The starting design is a nanobody modelled against a bacterial Cupin 2 conserved barrel domain protein.

Target sequence: MNGFAALLENGSIMSQGREISTADIEWTPAAFPGVQLKHLLKAVDTDGRFSIHLVRVRDGHEIGDHAHATQHELHQVIEGFGLCVLSDREIDYAPGSCAVMPQGARHRVVAQGGDLHLLATFVPALL

Starting nanobody: QVQLVESGGGSVQAGGSLRLSCAASGRTLSNYWMAWFRQAPGKERENVAVIGPGGGGAYYAESVKGRFTISRDNAKNTVYLQMNSLKPEDTAVYYCAAFKDDDWYGGLIDNLDYWGQGTQVTVSS

Folding the sequences together gives this model.
């Protein structure tokens, strides 16, 4: 059975009057080892109002402690398991987990027991 | 203008060690994340190690954990990569890069704030 991450990797986006296959969107390496993103919707798609990215954290890796000075961020876990450390709280990540990273709040995300996939939505758009 | 200049590359036998340096000029980068990337022929560029501002935490690719150590000297505006127990698979051009917190989700890796021009590391069996 294909998980939802695989469906998103091979799905479609309707934007600006065009349909774009997500299979044609490249995985882009992030600044933390073992972390890649597919930029599903960017500022050009939403008039700068939000962006959406499929994020993959390889098993044994993490998104290191950081904050976003100008965006709120929504995490939606779509596959895999992990841990989010948000300020002074630990949040168990599992498929269906949903968490808000408020603007300026420091956080890190750890993959546990396999690769972790999440959708990250930024308001306003990250890029 | 800001420049990142890598040095310390070269040829070494498997099992050997090298220490890479990345000296920054034109701007103090003490508030930046500093990273090492590498690119082997015919492969995509990969993040090898990253270290946070002010001596913050370091993160490593699984393939180099326990063998490589990233460090920084903010007084010298320099970041280092100590590479021990080198393997032929470590052969690549190694690049230094700098970015702020907001850039870690940046799109293509050429969108990071600053990149060096790279230094060749060759590990012979």
């Amino acid at each position: 059975m294909n998980g939802f991450a695989a469906l998103l990797e091979n799905g479609s986006i309707m934007s600006q009057g065009r349909e774009i296959s997500t299979a044609d969107i490249e995985w882009t390496p992030a600044a933390f080892p073992g972390v890649q993103l597919k930029h599903l919707l960017k500022a050009v798609d939403t008039d700068g109002r939000f962006s959406i990215h499929l994020v993959r954290v390889r098993d044994g890796h993490e998104i290191g402690d950081h904050a976003h000075a100008t965006q709120h961020e929504l995490h939606q876990v779509i596959e895999g398991f992990g841990l989010c450390v948000l300020s002074d709280r630990e949040i168990d990540y599992a498929p269906g987990s949903c968490a808000v990273m408020p603007q300026g709040a420091r956080h890190r995300v750890v993959a546990q027991g396999g690769d972790l996939h999440l959708l990250a939505t930024f308001v306003p758009a990250l890029l | 203008q800001v420049q990142l200049v890598e040095s310390g590359g070269g040829s070494v036998q498997a099992g050997g060690s090298l220490r890479l340096s990345c000296a920054a000029s034109g701007r103090t980068l003490s508030n930046y994340w500093m990273a090492w990337f590498r690119q082997a022929p015919g492969k995509e560029r990969e993040n090898v190690a990253v270290i946070g501002p002010g001596g913050g935490g370091a993160y490593y690719a699984e393939s180099v954990k326990g063998r490589f150590t990233i460090s920084r000297d903010n007084a010298k505006n320099t970041v280092y990569l100590q590479m021990n127990s080198l393997k032929p698979e470590d052969t690549a051009v190694y690049y230094c890069a700098a970015f702020k917190d907001d850039d870690w989700y940046g799109g293509l890796i050429d969108n990071l704030d600053y990149w060096g021009q790279g230094t060749q590391v060759t590990v012979s069996s």

All structures and binding outcomes here come from calculation, not experiment. Residues are numbered sequentially along each chain, not by an antibody scheme.

The nanobody sits mainly on two target loops, around Phe32 and His66. Its Trp33, Asn47, Val50, Tyr59 and Trp104 gather around target Phe32. In CDR3, Asp101 pairs with target Arg106, and Tyr105 reaches the target's strands at Leu37 and Phe122. This is the first working design, and each mutant is compared with the working design at that point.

## Mutant 1

The CDR3 swaps p.Gly106Ser and p.Gly107Lys replace glycines that graze target Thr28 and His39. Predicted binding is essentially unchanged, and neither is kept. Lys107 rests on target Thr28, but binder Asn47 loses its hydrogen bond to the target Ala30 backbone, possibly offsetting that gain.

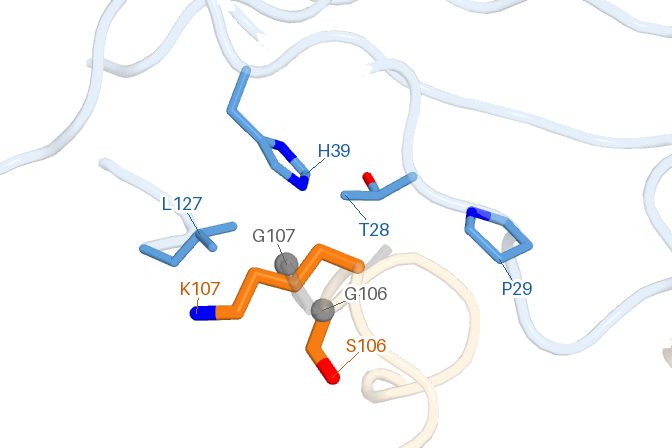
Swaps p.Gly106Ser and p.Gly107Lys near target Thr28 and His39, with old side chains gray, new ones orange and target residues blue. The close-ups each come from a single predicted structure, whose polar contacts are dashed; a bond that most other predictions lack is treated as absent in the text.

## Mutant 2

Here p.Tyr59Phe accompanies p.Ile109Arg. In CDR2, Tyr59 lies against target Phe32, Glu62 and Gly64 and hydrogen-bonds to the Asp65 backbone; in CDR3, Ile109 meets target Pro29. The calculation has no real preference, so the working design stands. Phe59 still contacts target Glu62 and Gly64 without the hydrogen bond, suggesting that bond is dispensable. Arg109 only brushes target Thr28.

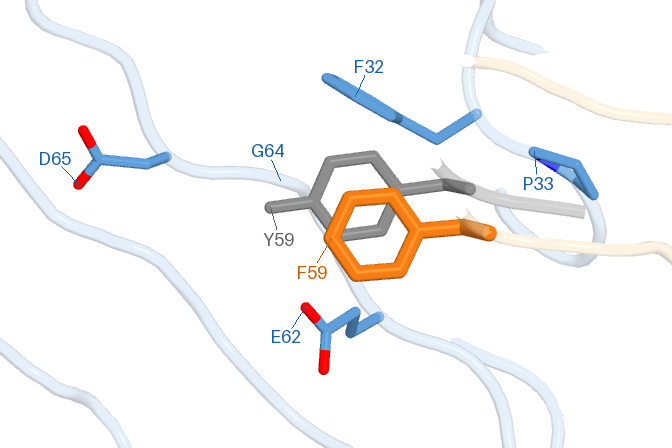
Swap p.Tyr59Phe beside target Phe32, Glu62 and Asp65.

## Mutant 3

The swap p.Tyr59Trp changes the same tyrosine, while p.Phe99Tyr alters a CDR3 ring resting on target Ala31. This mutant is a far poorer predicted binder and is dropped. It cannot be placed reliably on the target, so contacts offer no explanation, though either larger ring might crowd the interface.

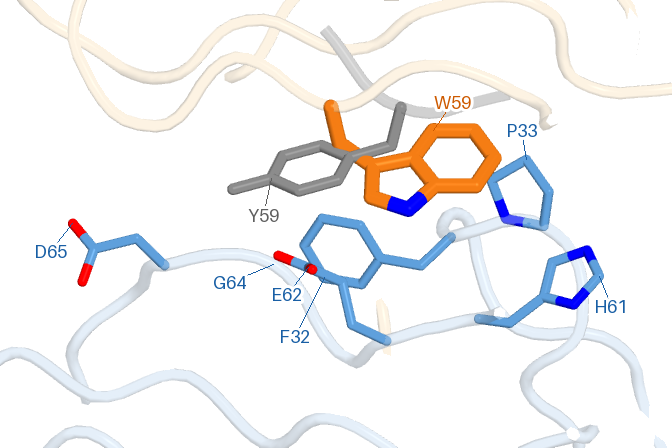
Swap p.Tyr59Trp with target Phe32, His61 and Glu62.

## Mutant 4

This mutant pairs p.Tyr59Phe with p.Tyr105Ser. Tyr105 touches target Leu37, His68, Phe122 and Leu126 and hydrogen-bonds to Glu73. The prediction stays about level, and neither swap is retained. Ser105 keeps only target Leu126, but new contacts elsewhere, including a backbone hydrogen bond between binder Asp101 and target Ala67, may compensate.

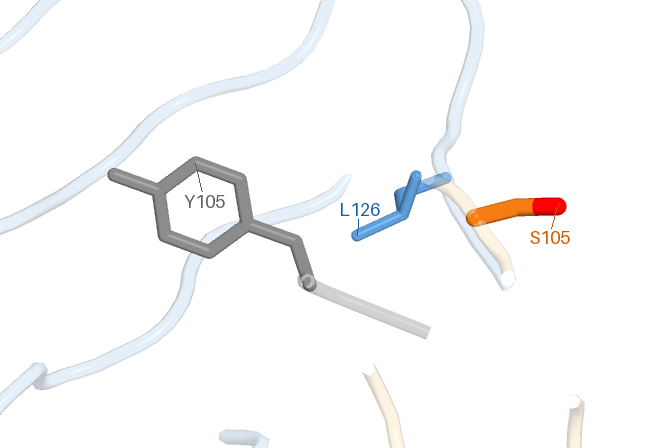
Swap p.Tyr105Ser near target Leu126, with the old binder laid onto the new pose.

## Mutant 5

The swap p.Asp101Glu lengthens the CDR3 acid that touches target His66 and forms a salt bridge with Arg106. It is favored by the calculation and enters the working design. Glu101 preserves both contacts and adds a hydrogen bond to the target Ala67 backbone. The extra methylene probably lets the carboxylate reach both polar partners.

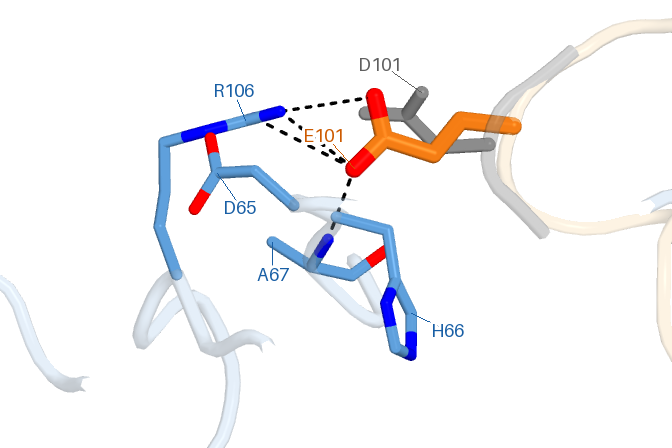
Swap p.Asp101Glu among target His66, Ala67 and Arg106.

## Mutant 6

In CDR3, p.Trp104Gly removes a ring lying against target Ala30, Phe32, Ile63 and His66, and p.Gly107Leu enlarges a residue that skims target Thr28. Computed binding is comparable, and the pair is set aside. Gly104 makes little contact, while Leu107 meets target Phe32 and His66 and forms a backbone hydrogen bond with Ala31. The leucine may partly stand in for the missing ring.

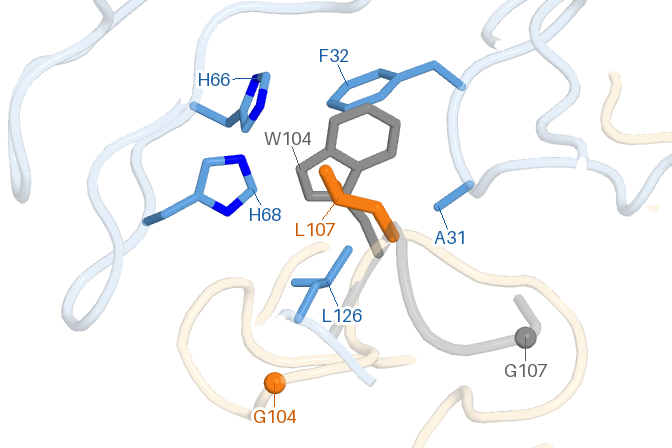
Swaps p.Trp104Gly and p.Gly107Leu near target Ala31, Phe32 and His66, with the old binder laid onto the new pose.

## Mutant 7

Alone, p.Tyr59Val removes the ring that contacts target Phe32, Glu62, Gly64 and Asp65. The mutant is a similar predicted binder, so tyrosine stays. Val59 holds only target Glu62, which suggests that modest packing suffices here.

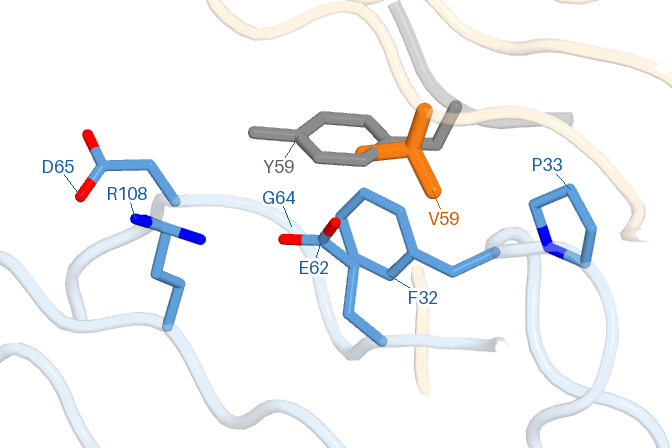
Swap p.Tyr59Val beside target Phe32, Glu62 and Gly64.

## Mutant 8

The swap p.Tyr59Phe returns with p.Glu101Leu, which replaces the acid engaging target His66, Ala67 and Arg106. The calculation strongly disfavors the pair, and it is discarded. Leu101 lies against target Phe32 and His66 but cannot supply the salt bridge or side-chain hydrogen bond. Since Phe59 is tolerated in earlier mutants, losing the acid is the likelier cause, although it is not tested alone.

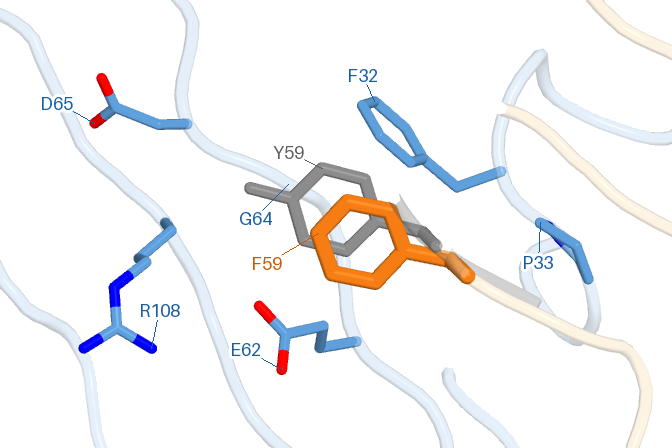
Swap p.Tyr59Phe with target Phe32, Glu62 and Asp65.

## Mutant 9

In CDR2, p.Gly52Leu adds a side chain where there is no lasting target contact; p.Ile109Val shortens one that now only grazes target Pro29. The result is a better predicted binder and becomes the working design. Leu52 brushes target Phe32 and Asp65, Val109 makes no stable contact, and binder Trp33 and Val50 gain packing against target Ala31. The benefit may come indirectly from how the loops settle, and neither swap can be credited separately.

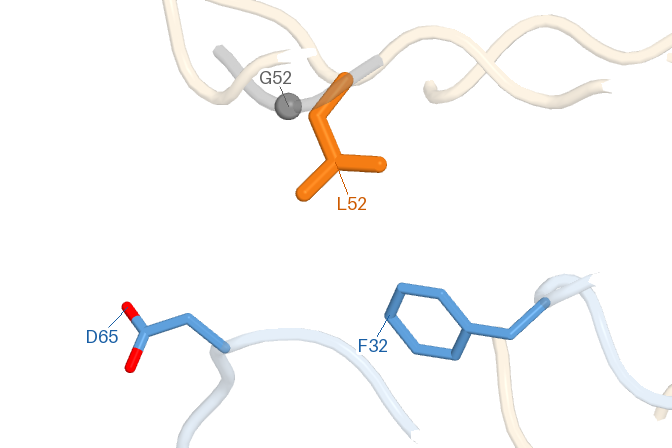
Swap p.Gly52Leu near target Phe32 and Asp65.

## Mutant 10

Together, p.Tyr59Gly and p.Trp104Met replace rings that both touch target Phe32, with Tyr59 also covering target Glu62 and Trp104 reaching target Ile63, His66 and His68. Predicted binding is much poorer, and both rings stay. Gly59 scarcely reaches target Pro33, and Met104 only skims target Ala31 and Phe32. Losing both packing sites without replacement plausibly explains the drop.

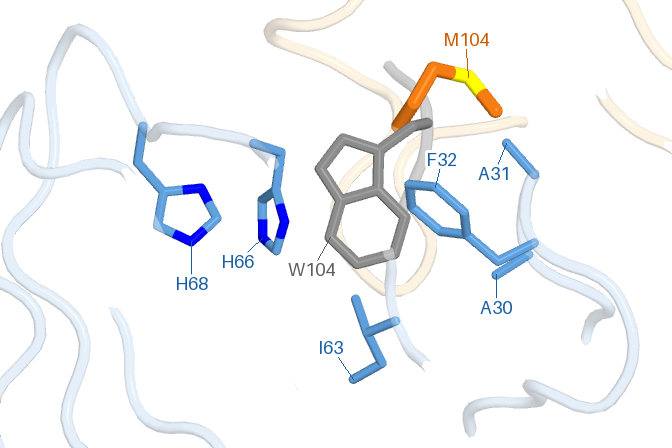
Swap p.Trp104Met among target Phe32, Ile63, His66 and His68.

## Mutant 11

The swaps p.Tyr105Met and p.Gly107Val alter CDR3, where Tyr105 now rests on target Leu126 and Leu127 and Gly107 lightly touches target Thr28. The calculation favors this mutant, and both swaps carry forward. Met105 contacts target Leu37, His53, Phe122 and Leu126, and its backbone hydrogen-bonds to His39. Val107 covers target Ala30 and Ala31, while binder Leu108 gains target Pro29. Broader nonpolar packing is the likely reason, with each swap's share unresolved.

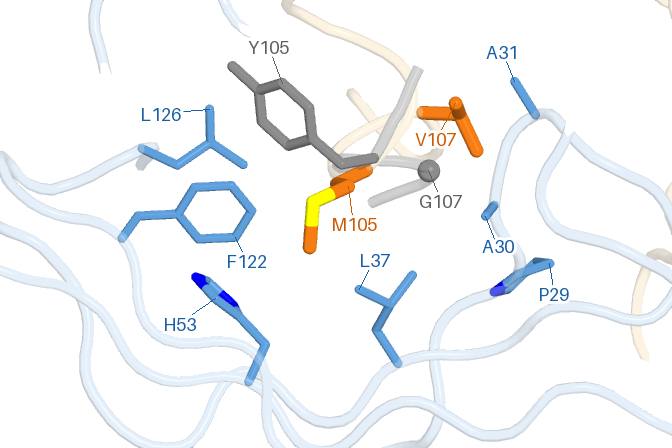
Swaps p.Tyr105Met and p.Gly107Val with target Ala30, Ala31, Leu37 and Phe122.

## Mutant 12

Neither p.Pro53Gly in CDR2 nor p.Asp113Ala in CDR3 replaces a residue in steady contact with the target. The pair gives a better predicted binder and is adopted. Both positions remain out of contact. Elsewhere, binder Leu52 settles on target Phe32, binder Glu62 on target His61, and binder Asp102 hydrogen-bonds to the target Ala69 backbone. Binder Trp33 loses target Ala31, and Met105 its bond to target His39. Altered loop geometry may be responsible, but the contacts do not establish a cause.

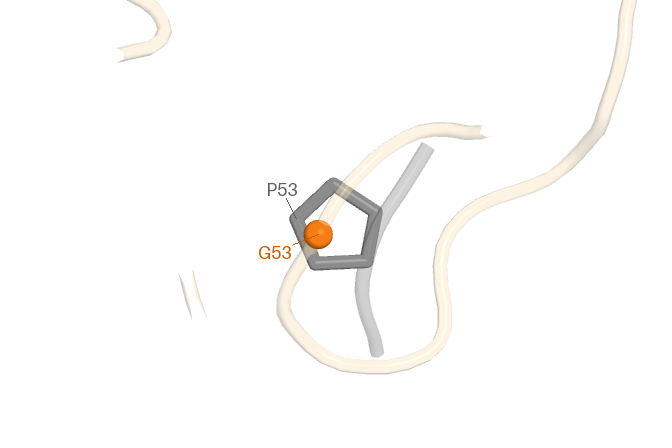
Swap p.Pro53Gly, with no target residue close enough to draw.

## Mutant 13

The swap p.Val109Ile restores the original residue where valine has no persistent contact. Modelled binding hardly moves, so valine remains. Ile109 reaches target His39 and Leu127, contacts that apparently add little.

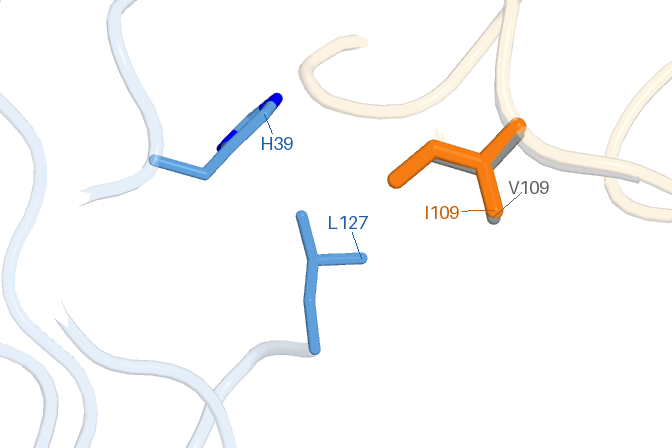
Swap p.Val109Ile beside target His39 and Leu127.

## Mutant 14

The CDR3 swaps p.Asp103Glu and p.Asn111Asp change residues without regular target partners. The mutant is neither favored nor disfavored by the calculation and is not kept. Neither new acid engages the target, which may explain the indifference, although binder Asp102 loses its bond to target Ala69.

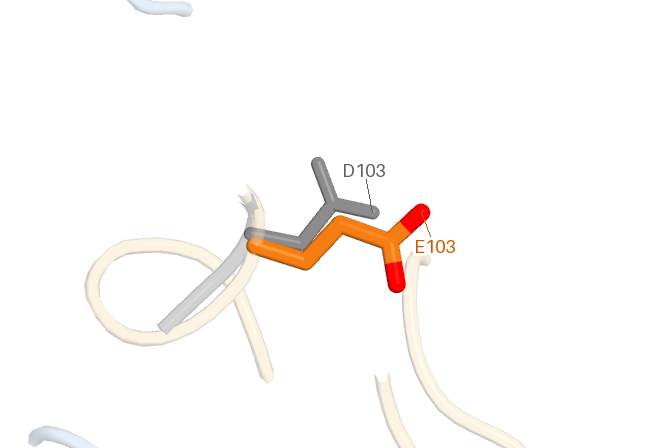
Swap p.Asp103Glu, with no target residue within drawing range.

## Mutant 15

Here p.Tyr59Phe removes the hydroxyl by target Asp65, and p.Met105Phe replaces the side chain on target Leu37, His53, Phe122 and Leu126. Predicted binding is about equal, leaving the working design unchanged. Phe59 retains the tyrosine's packing, and Phe105 adds target His39 and Val55. Methionine may already cover this patch adequately.

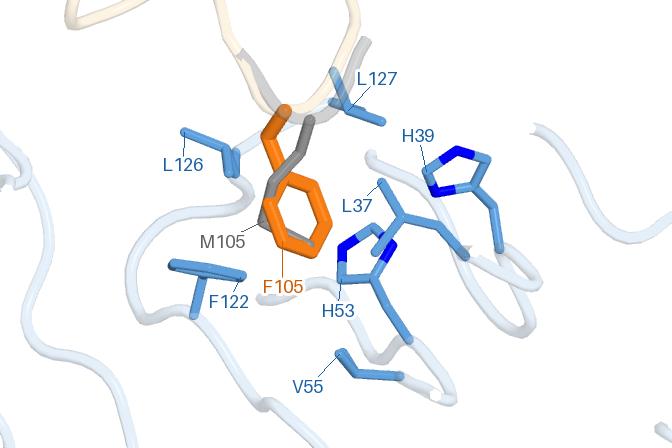
Swap p.Met105Phe against target Leu37, His39, Val55 and Phe122.

## Mutant 16

The single swap p.Tyr59Ala trims the side chain on target Phe32, Glu62, Gly64 and Asp65 to a methyl group. It yields a poorer predicted binder and is rejected. Ala59 only grazes target Pro33, which binder Val50 now also contacts. Unlike valine or phenylalanine, alanine seems too short to reach target Glu62.

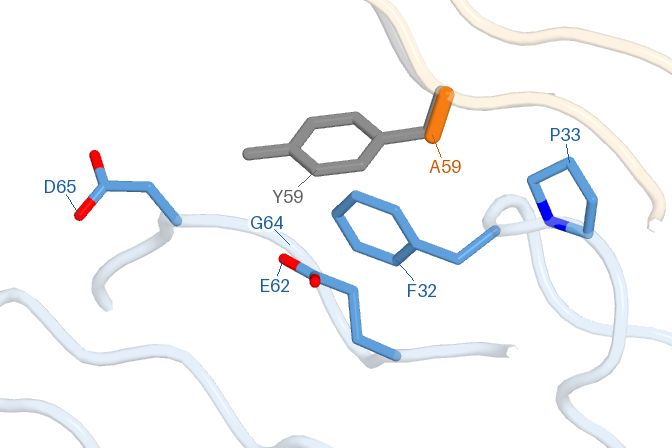
Swap p.Tyr59Ala near target Phe32, Pro33 and Glu62.

## Final design

The best design is mutant 12: QVQLVESGGGSVQAGGSLRLSCAASGRTLSNYWMAWFRQAPGKERENVAVILGGGGGAYYAESVKGRFTISRDNAKNTVYLQMNSLKPEDTAVYYCAAFKEDDWMGVLVDNLAYWGQGTQVTVSS

It carries p.Gly52Leu, p.Pro53Gly, p.Asp101Glu, p.Tyr105Met, p.Gly107Val, p.Ile109Val and p.Asp113Ala. It is a far better predicted binder than the starting design, with a confidently modelled interface.

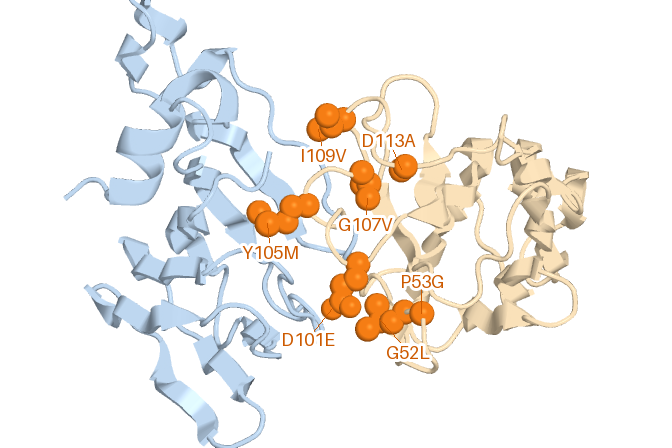
The final complex, with the target pale blue, the binder pale orange and side chains that differ from the start as orange spheres.

## What the predictions favor

The predictions favor a binder that surrounds target Phe32, here with Trp33, Asn47, Val50, Leu52, Tyr59 and Trp104. Binder position 101 is best served by an acid, preferably glutamate, that reaches target Arg106 and the Ala67 backbone. Position 59 appears to need enough bulk to meet target Glu62, as tyrosine, phenylalanine and valine do. Methionine or phenylalanine at binder position 105 suits the target's Leu37 and Phe122 patch, alongside valine at binder position 107, though extra contacts do not always improve the prediction.

The calculation argues against alanine at binder position 59. On the less certain evidence of paired swaps, it also disfavors glycine or tryptophan there, a nonpolar replacement for Glu101, and removing Trp104 without another side chain to take over its packing.